The binder covers a mostly helical surface of a tetratricopeptide repeat protein from Flammeovirgaceae. Arginines and lysines are scattered across this face, among hydrophobic side chains and beside a short loop. The binder is a 64-residue minibinder with three helices.

Target sequence: MNNEKKLKINELFGQLKQVTDQEQIKEIESTILSLWLHSDNTSIEGLMAEGMEQMKESQYTEALDTFGRVIKMDPLYVEGWNKRAIVYYLRGEFKRAMNDIQRALIIEPRHFAAMSGMANIYREVLAYKRALGVLERMTQISPHRQTLDEQIRALKEKI

Starting binder: MKKSLNEEFTEILREAREEGRSLEDAMREYAEWFESGDYDDDAFEEDLNADNSEIDDLVDELRD

Here is the predicted structure of the unmutated complex.
């Protein structure tokens, strides 16, 4: 990821600390996700589109292979790990999904979509205190997102 | 014996540091090992609970 893209993403995370309008927060988060997804490598762009289509068609074995190829081509491209984690999650392979999420979070510690996946896995395995810890980490990234407060409140009632 | 996911990742990171290889190279090596399936699933649950401070330190060092 080039320096201009990193600076833009950092600026957007800075905005998340200040903005309180919920529609603006969603727009900022969507822009960050789009910037993470973009790659200057046209082969990666093509494989990502193929893998995402395979996911939509529930061709999970093919999607795992496709995203695995993306990861081998550029192991620092966070979306390769994040998307493969989603496929593992959809197959119920939570340990493998968590592995890929953890690699994504090594590359990008503020990857809130990967954190959401981590919290979802912890909820699926009834690890509610750990799910809560992940959600609380997410509030440090996007402190004014009201849906996080609602999720935290609901989760605390299960503990 | 088969290694846990984080045990293998830590060893790959340590070796990359010793050999002057990049984080990118270490992550690619790990990805190839992970696809081989040669890991201990039972130890995976312990890795979810493990202290990752050494991994974080090695990653920070190798990122340059």
């Amino acid at each position: 990821m080039n320096n201009e893209k990193k600076l833009k993403i950092n600026e957007l995370f800075g905005q998340l600390k200040q903005v309180t309008d919920q529609e603006q927060i969603k727009e900022i988060e969507s822009t960050i996700l789009s910037l993470w997804l973009h790659s200057d490598n046209t082969s990666i762009e093509g494989l990502m589109a193929e893998g995402m289509e395979q996911m939509k068609e529930s061709q999970y074995t093919e999607a795992l292979d496709t995203f695995g190829r993306v990861i081998k081509m550029d192991p620092l491209y966070v979306e390769g790990w994040n998307k493969r984690a989603i496929v593992y999650y959809l197959r119920g392979e939570f340990k493998r999904a968590m592995n890929d999420i953890q690699r994504a979070l090594i590359i990008e510690p503020r990857h809130f979509a990967a954190m959401s996946g981590m919290a979802n896995i912890y909820r699926e395995v009834l690890a509610y205190k750990r799910a809560l810890g992940v959600l609380e980490r997410m509030t440090q990234i996007s402190p004014h997102r009201q849906t996080l407060d609602e999720q935290i409140r609901a989760l605390k009632e299960k503990i | 014996m088969k290694k846990s996911l984080n045990e293998e990742f830590t060893e790959i990171l340590r070796e990359a540091r010793e050999e002057g290889r990049s984080l990118e190279d270490a992550m690619r090596e790990y990805a190839e090992w992970f696809e081989s399936g040669d890991y201990d699933d039972d130890a995976f649950e312990e890795d979810l609970n493990a202290d990752n401070s050494e991994i974080d330190d090695l990653v920070d060092e190798l990122r340059d």

All structures and binding changes here come from computation, and none has been checked by experiment. Each trial mutates the parent, meaning the best design so far.

## Trial 1: Leu5Met/Tyr30Trp

Binder Leu5, in helix 1, rests against target Asn99. Binder Tyr30, in helix 2, packs and hydrogen-bonds with target Asn99 and Arg103. Would you keep the Leu5Met/Tyr30Trp variant or drop it?

Prediction: Drop it; modelled binding suffers greatly. No reliable bound arrangement emerges. Tryptophan is bulkier than tyrosine and lacks its hydroxyl, which may matter, but the two mutations cannot be judged separately.

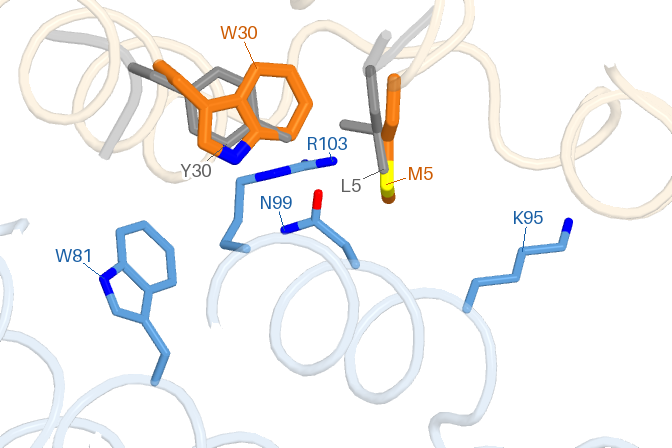
Leu5Met/Tyr30Trp near target Trp81, Lys95, Asn99 and Arg103, with old side chains gray, new ones orange and target residues blue. In every panel, a dashed line is a polar contact in that particular model; the text follows the consensus of the predictions, so the two can differ.

## Trial 2: Asp41Glu/Leu48Arg

In the binder's long loop, the Asp41 backbone hydrogen-bonds to target Lys95, and Leu48 lies against target Met98. What is your call on Asp41Glu/Leu48Arg: keep, cut or indifferent?

Prediction: Keep; computed binding improves, and this variant becomes the parent. Glu41 only grazes target Lys95, while Arg48 brushes target Tyr122 and Arg130. Such faint contacts do not explain the gain, and neither mutation can claim it alone.

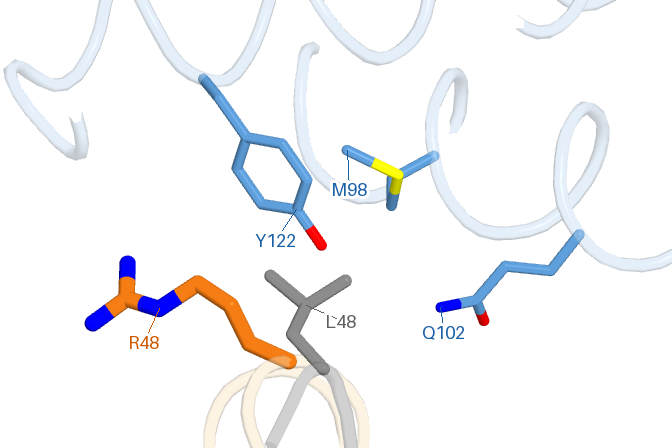
Leu48Arg beside target Met98, Gln102 and Tyr122.

## Trial 3: Phe34Tyr

Binder Phe34, in helix 2, packs against target Arg96 and Asn99. Is the Phe34Tyr variant expected to bind more tightly than the parent?

Prediction: No; binding is predicted to be weaker, so the parent stays. Tyr34 still meets target Asn99 but loses Arg96. The added hydroxyl may be awkward to accommodate, shifting the ring off the arginine.

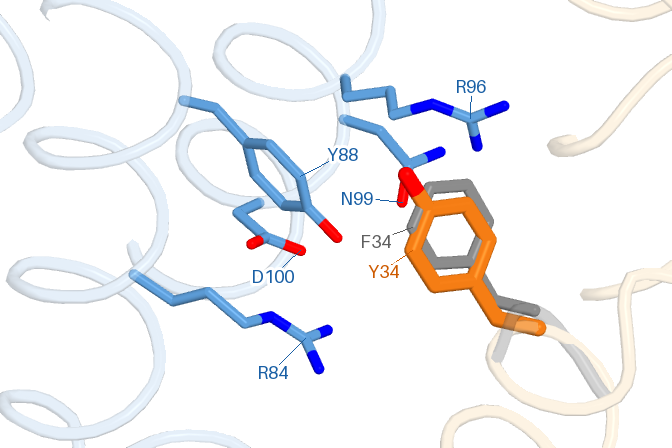
Phe34Tyr among target Arg84, Tyr88, Arg96, Asn99 and Asp100.

## Trial 4: Ala31Asp

Binder Ala31, in helix 2, touches target Trp81. Does Ala31Asp compromise recognition of the target?

Prediction: No; modelled recognition is about the same, and the parent is retained. Asp31 packs against target Ile71 and Trp81 and forms a salt bridge with Arg84, while binder Glu41 gains one with target Lys95. The cost of stripping water from a carboxylate beside hydrophobic residues may cancel these gains.

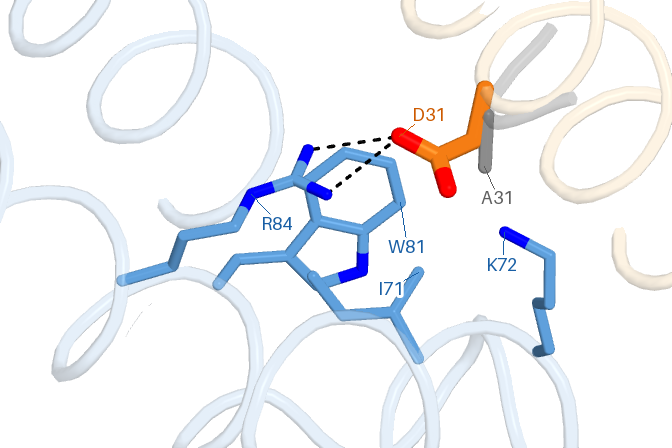
Ala31Asp with target Ile71, Lys72, Trp81 and Arg84.

## Trial 5: Glu24Asp

Binder Glu24, in helix 2, lies against Pro75 and Leu76 of the target's loop, near the like charge of Asp74. Does Glu24Asp improve binding, or is it a liability?

Prediction: It is a severe liability in the model, and is discarded. The binder has no dependable placement on the target. Aspartate keeps the charge but is a methylene shorter, so it probably offers the loop less nonpolar surface. It also favors helices less than glutamate does.

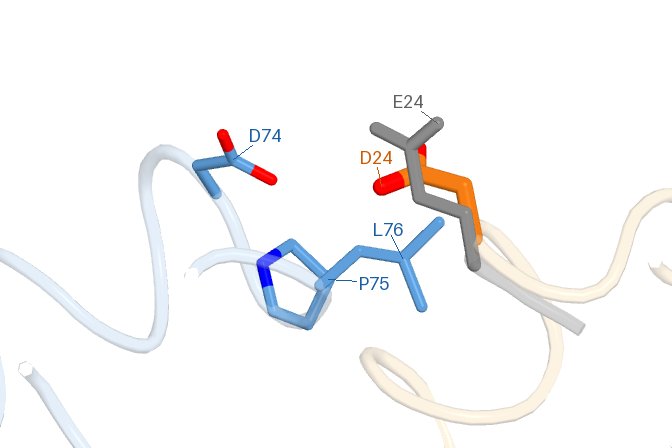
Glu24Asp beside target Asp74, Pro75 and Leu76.

## Trial 6: Met27Asp/Arg28Ala

In helix 2, binder Met27 nestles among target Pro75, Trp81, Arg103 and Ile107. Binder Arg28 touches target Pro75 and hydrogen-bonds to the Lys72 backbone. Does Met27Asp/Arg28Ala leave binding unchanged?

Prediction: No; computed binding falls sharply, and the parent stands. The complex cannot be modelled with confidence. Aspartate brings charge to a largely hydrophobic patch, and alanine cannot make arginine's hydrogen bond; either or both could be responsible.

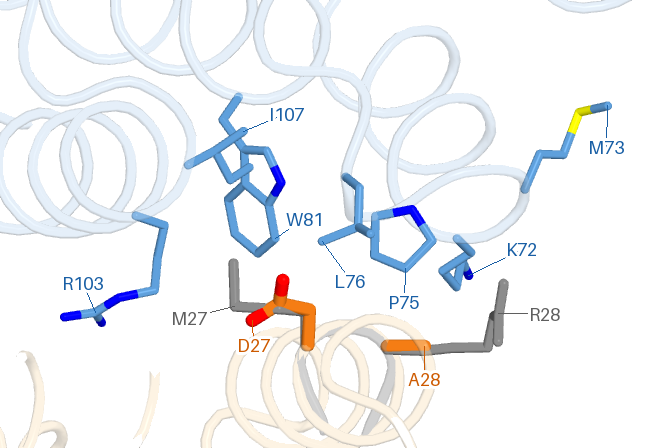
Met27Asp/Arg28Ala laid onto the parent's pose, near target Lys72, Pro75, Trp81, Arg103 and Ile107.

## Trial 7: Leu5Phe

Binder Leu5 contacts target Asn99 from helix 1. Would you keep the Leu5Phe variant or drop it?

Prediction: Either way; predicted binding hardly shifts, and leucine stays. Phe5 also rests on target Asn99. Binder Tyr30 gains packing with target Trp81, and binder Phe34 with target Arg84 and Tyr88, while binder Phe44 and Ile55 lose target Arg96 and Ile106, respectively. The position seems to tolerate a larger hydrophobic group without profiting from it.

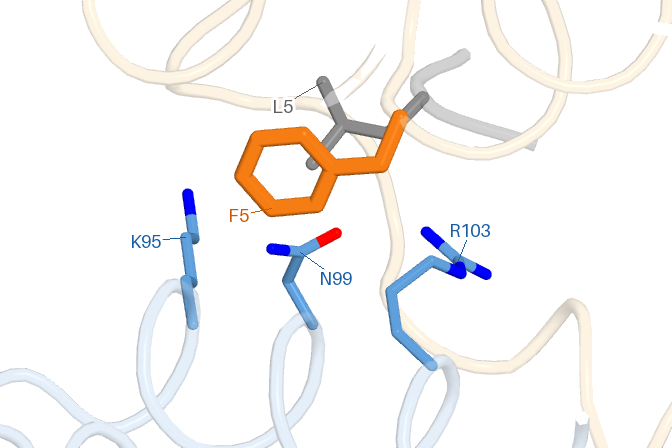
Leu5Phe near target Lys95, Asn99 and Arg103.

## Trial 8: Phe34Lys

The ring of binder Phe34 sits against target Arg96 and Asn99. What is your call on Phe34Lys: keep, cut or indifferent?

Prediction: Cut; modelled binding worsens greatly. No trustworthy docked structure results. Lysine gives up the flat ring and brings positive charge toward target Arg84 and Arg96, so lost packing and repulsion may both contribute.

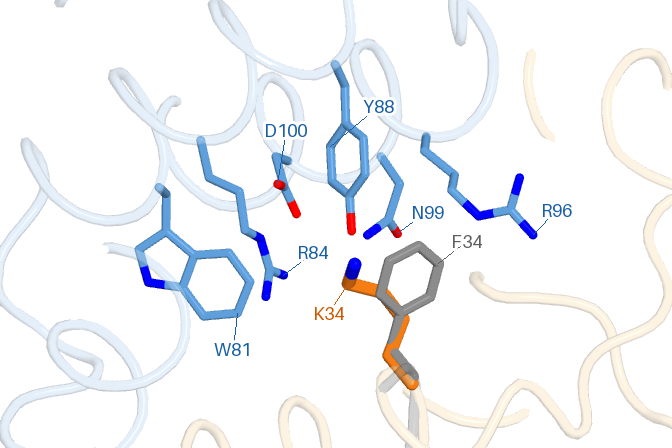
Phe34Lys laid onto the parent's pose, among target Trp81, Arg84, Tyr88, Arg96 and Asn99.

## Trial 9: Ala31Asn

The methyl group of binder Ala31 meets target Trp81. Is the Ala31Asn variant expected to bind more tightly than the parent?

Prediction: Yes, it is predicted to bind more tightly and becomes the parent. Asn31 packs against target Ile71 and Trp81 and hydrogen-bonds to Arg84. It reaches the same partners as aspartate did, but a neutral amide is probably less costly to bury.

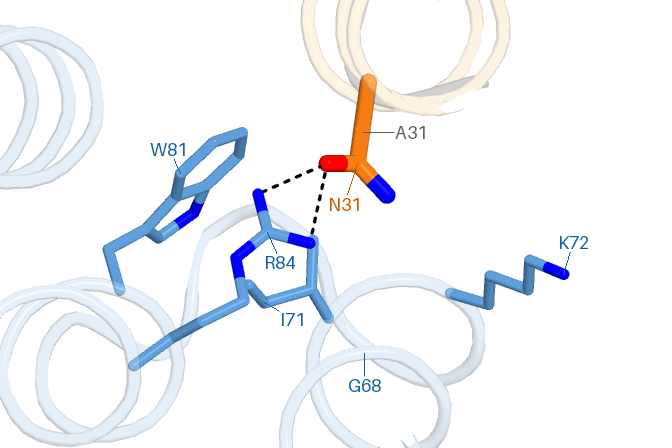
Ala31Asn with target Gly68, Ile71, Trp81 and Arg84.

## Trial 10: Arg48Ala

Binder Arg48, in the long loop, makes only glancing contact with target Arg130. Does Arg48Ala compromise recognition of the target?

Prediction: No; computed recognition improves, making this the new parent. Ala48 tucks against target Met98, Gln102 and Met118, and its backbone hydrogen-bonds to Tyr122. Binder Asp47 now engages target Tyr122 and Arg130, and binder Glu41 forms a salt bridge with target Lys95. A small side chain apparently lets the loop settle closer than either leucine or arginine allowed.

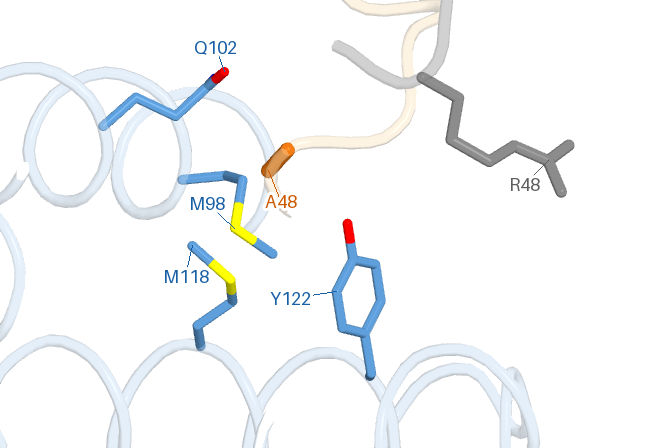
Arg48Ala, with the old binder laid onto the new pose, beside target Met98, Gln102, Met118 and Tyr122.

## Trial 11: Phe44Trp/Val59Leu

Binder Phe44, in the long loop, lies on target Lys95 and Arg96. Binder Val59, in helix 3, touches target Ile106. Does Phe44Trp/Val59Leu improve binding, or is it a liability?

Prediction: It is a major liability for modelled binding and is not kept. Both larger residues retain their partners, but hydrogen bonds from binder Asn6 to target Arg103 and binder Asp47 to target Tyr122 vanish. Binder Glu41 moves its salt bridge from target Lys95 to Arg96. Extra bulk at either site may displace neighboring contacts.

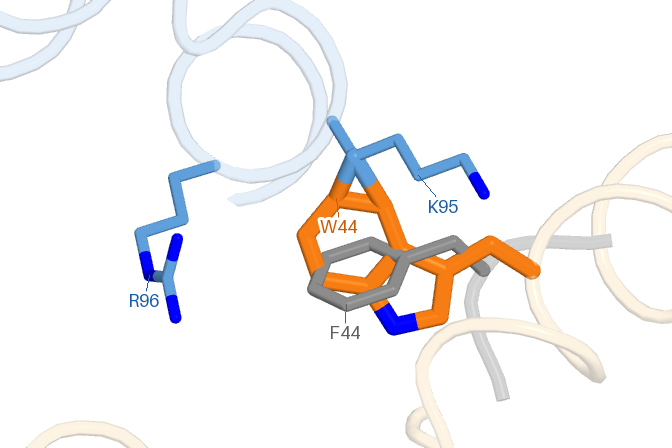
Phe44Trp against target Lys95 and Arg96.

## Trial 12: Glu35Asp

Binder Glu35, in helix 2, forms a salt bridge with target Arg84. Does Glu35Asp leave binding unchanged?

Prediction: No; predicted binding drops steeply, so glutamate stays. Asp35 preserves the bridge, yet binder Glu41 loses its own with target Lys95, and binder Asp47 loses its hydrogen bond to target Tyr122 and packing with Arg130. Reaching Arg84 with a shorter side chain may pull the binder out of position.

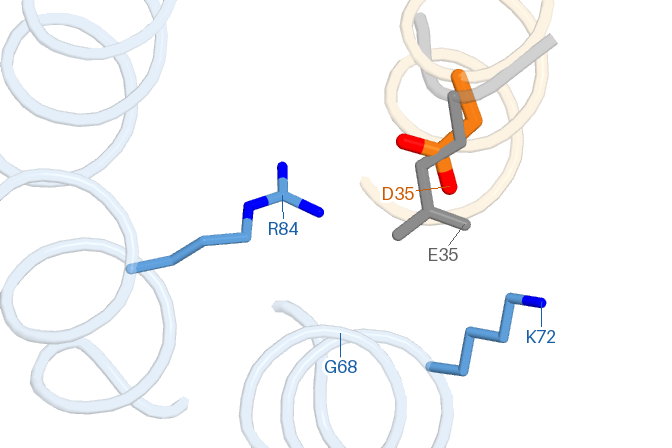
Glu35Asp near target Gly68, Lys72 and Arg84.

## Trial 13: Asn31Asp

Binder Asn31 packs against target Ile71 and Trp81 and hydrogen-bonds to Arg84. Would you keep the Asn31Asp variant or drop it?

Prediction: Drop it; computed binding suffers badly. Asp31 keeps the packing and forms a salt bridge with target Arg84, but sits near the like charge of target Asp100. Binder Asn49 gains a hydrogen bond to target Arg130, while binder Asn6, Glu41 and Phe44 lose interactions. Aspartate merely matched alanine in an earlier parent, so both comparisons suggest that the charge cancels the amide's advantage.

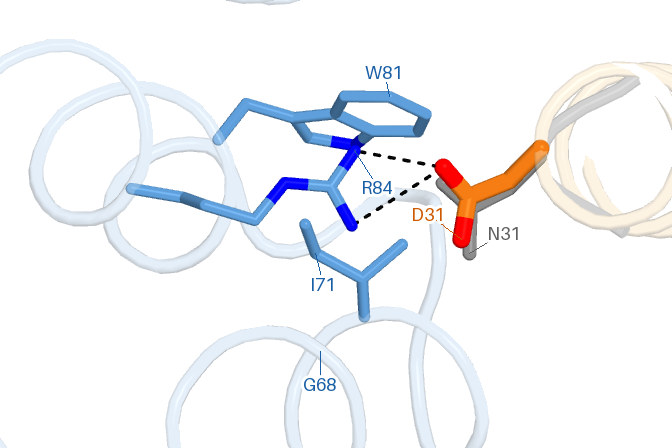
Asn31Asp with target Gly68, Ile71, Trp81 and Arg84.

## Trial 14: Phe34Asn

Binder Phe34 presents its ring to target Arg96 and Asn99. What is your call on Phe34Asn: keep, cut or indifferent?

Prediction: Cut; binding is predicted to be far weaker. Asn34 hydrogen-bonds to target Asn99 but gives up the packing. The binder's loop contacts rearrange, and binder Asn6 loses its hydrogen bond to target Arg103. Together with tyrosine and lysine, this suggests that the site prefers a wholly nonpolar ring.

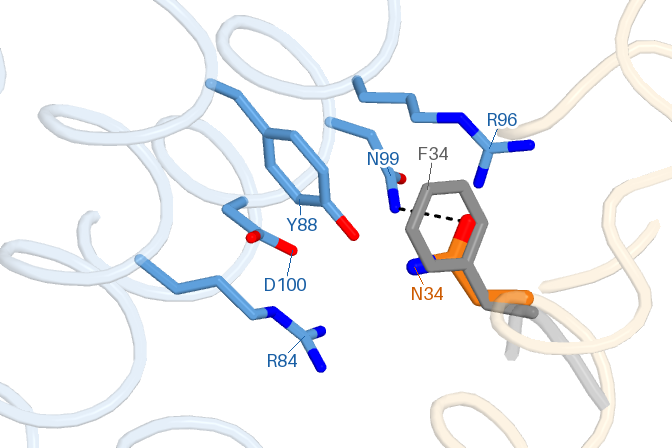
Phe34Asn among target Arg84, Tyr88, Arg96, Asn99 and Asp100.

## Trial 15: Met27Lys

Binder Met27 fills the space between target Pro75, Trp81, Arg103 and Ile107. Is the Met27Lys variant expected to bind more tightly than the parent?

Prediction: No; modelled binding is much weaker, and methionine stays. How the binder would sit is left uncertain. Lysine is similarly long and flexible, but would bury a positive charge beside target Arg103. The earlier variant carrying aspartate here also fits a preference for an uncharged, hydrophobic residue.

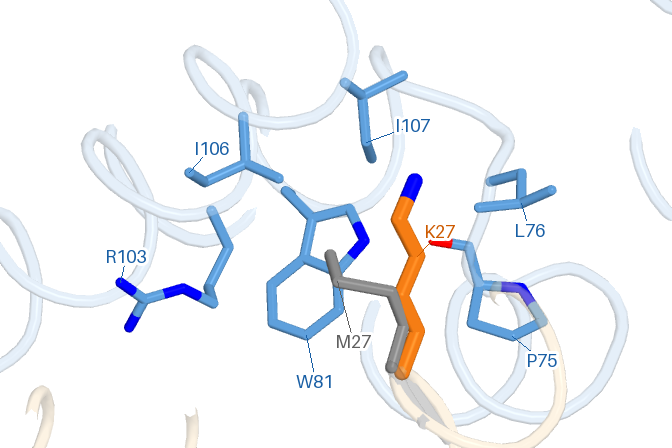
Met27Lys laid onto the parent's pose, among target Pro75, Trp81, Arg103 and Ile107.

## Trial 16: Asp47Glu

Binder Asp47, in the long loop, hydrogen-bonds to target Tyr122 and both packs and forms a salt bridge with Arg130. Does Asp47Glu compromise recognition of the target?

Prediction: Yes; computed recognition is compromised, and the parent is retained. Glu47 finds no lasting partner. Binder Ala48 and Phe44 slip off target Met98 and Arg96, respectively, and binder Glu41 trades its salt bridge with target Lys95 for a backbone hydrogen bond. The loop's fit probably depends on aspartate's shorter reach.

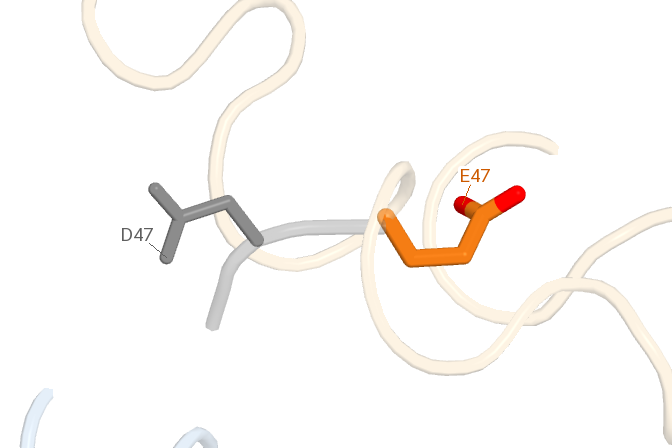
Asp47Glu, with the old binder laid onto the new pose and no target residue close enough to be drawn.

## The final design

The best design comes from trial 10 and differs from the start by Ala31Asn/Asp41Glu/Leu48Ala. It is predicted to bind far better than the starting binder, with a confidently modelled interface.

Final binder: MKKSLNEEFTEILREAREEGRSLEDAMREYNEWFESGDYDEDAFEEDANADNSEIDDLVDELRD

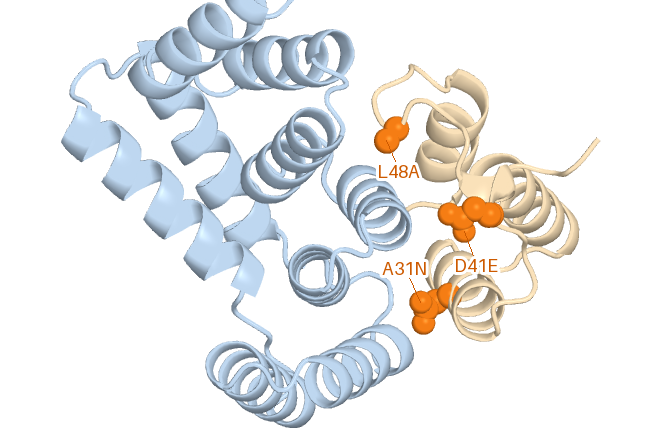
The final complex, with the target pale blue, the binder pale orange and side chains that differ from the start as orange spheres.

## What this target wants

The predictions favor an interface anchored by binder helix 2. There they call for hydrophobic Met27 against target Pro75, Trp81 and Ile107, a neutral amide at 31 to meet target Arg84, and phenylalanine at 34 against target Arg96 and Asn99. Binder positions 24 and 35 need glutamate's length.

In the binder's long loop, the predictions favor small Ala48 against target Met98 and Met118, and short, acidic Asp47 beside target Tyr122 and Arg130. Binder Glu41 pairs with target Lys95, though its own contribution is never isolated. Binder Arg28, Tyr30, Phe44 and Val59 are sensible to retain, with the caveat that each is changed only alongside another residue. Position 5 accepts leucine or phenylalanine.

The predictions disfavor charge at binder positions 27 and 31, polar groups at 34, and swaps between aspartate and glutamate at 24, 35 or 47. Although the target's face is rich in positive residues, an added salt bridge does not guarantee better modelled binding: side-chain length and packing appear to matter at least as much.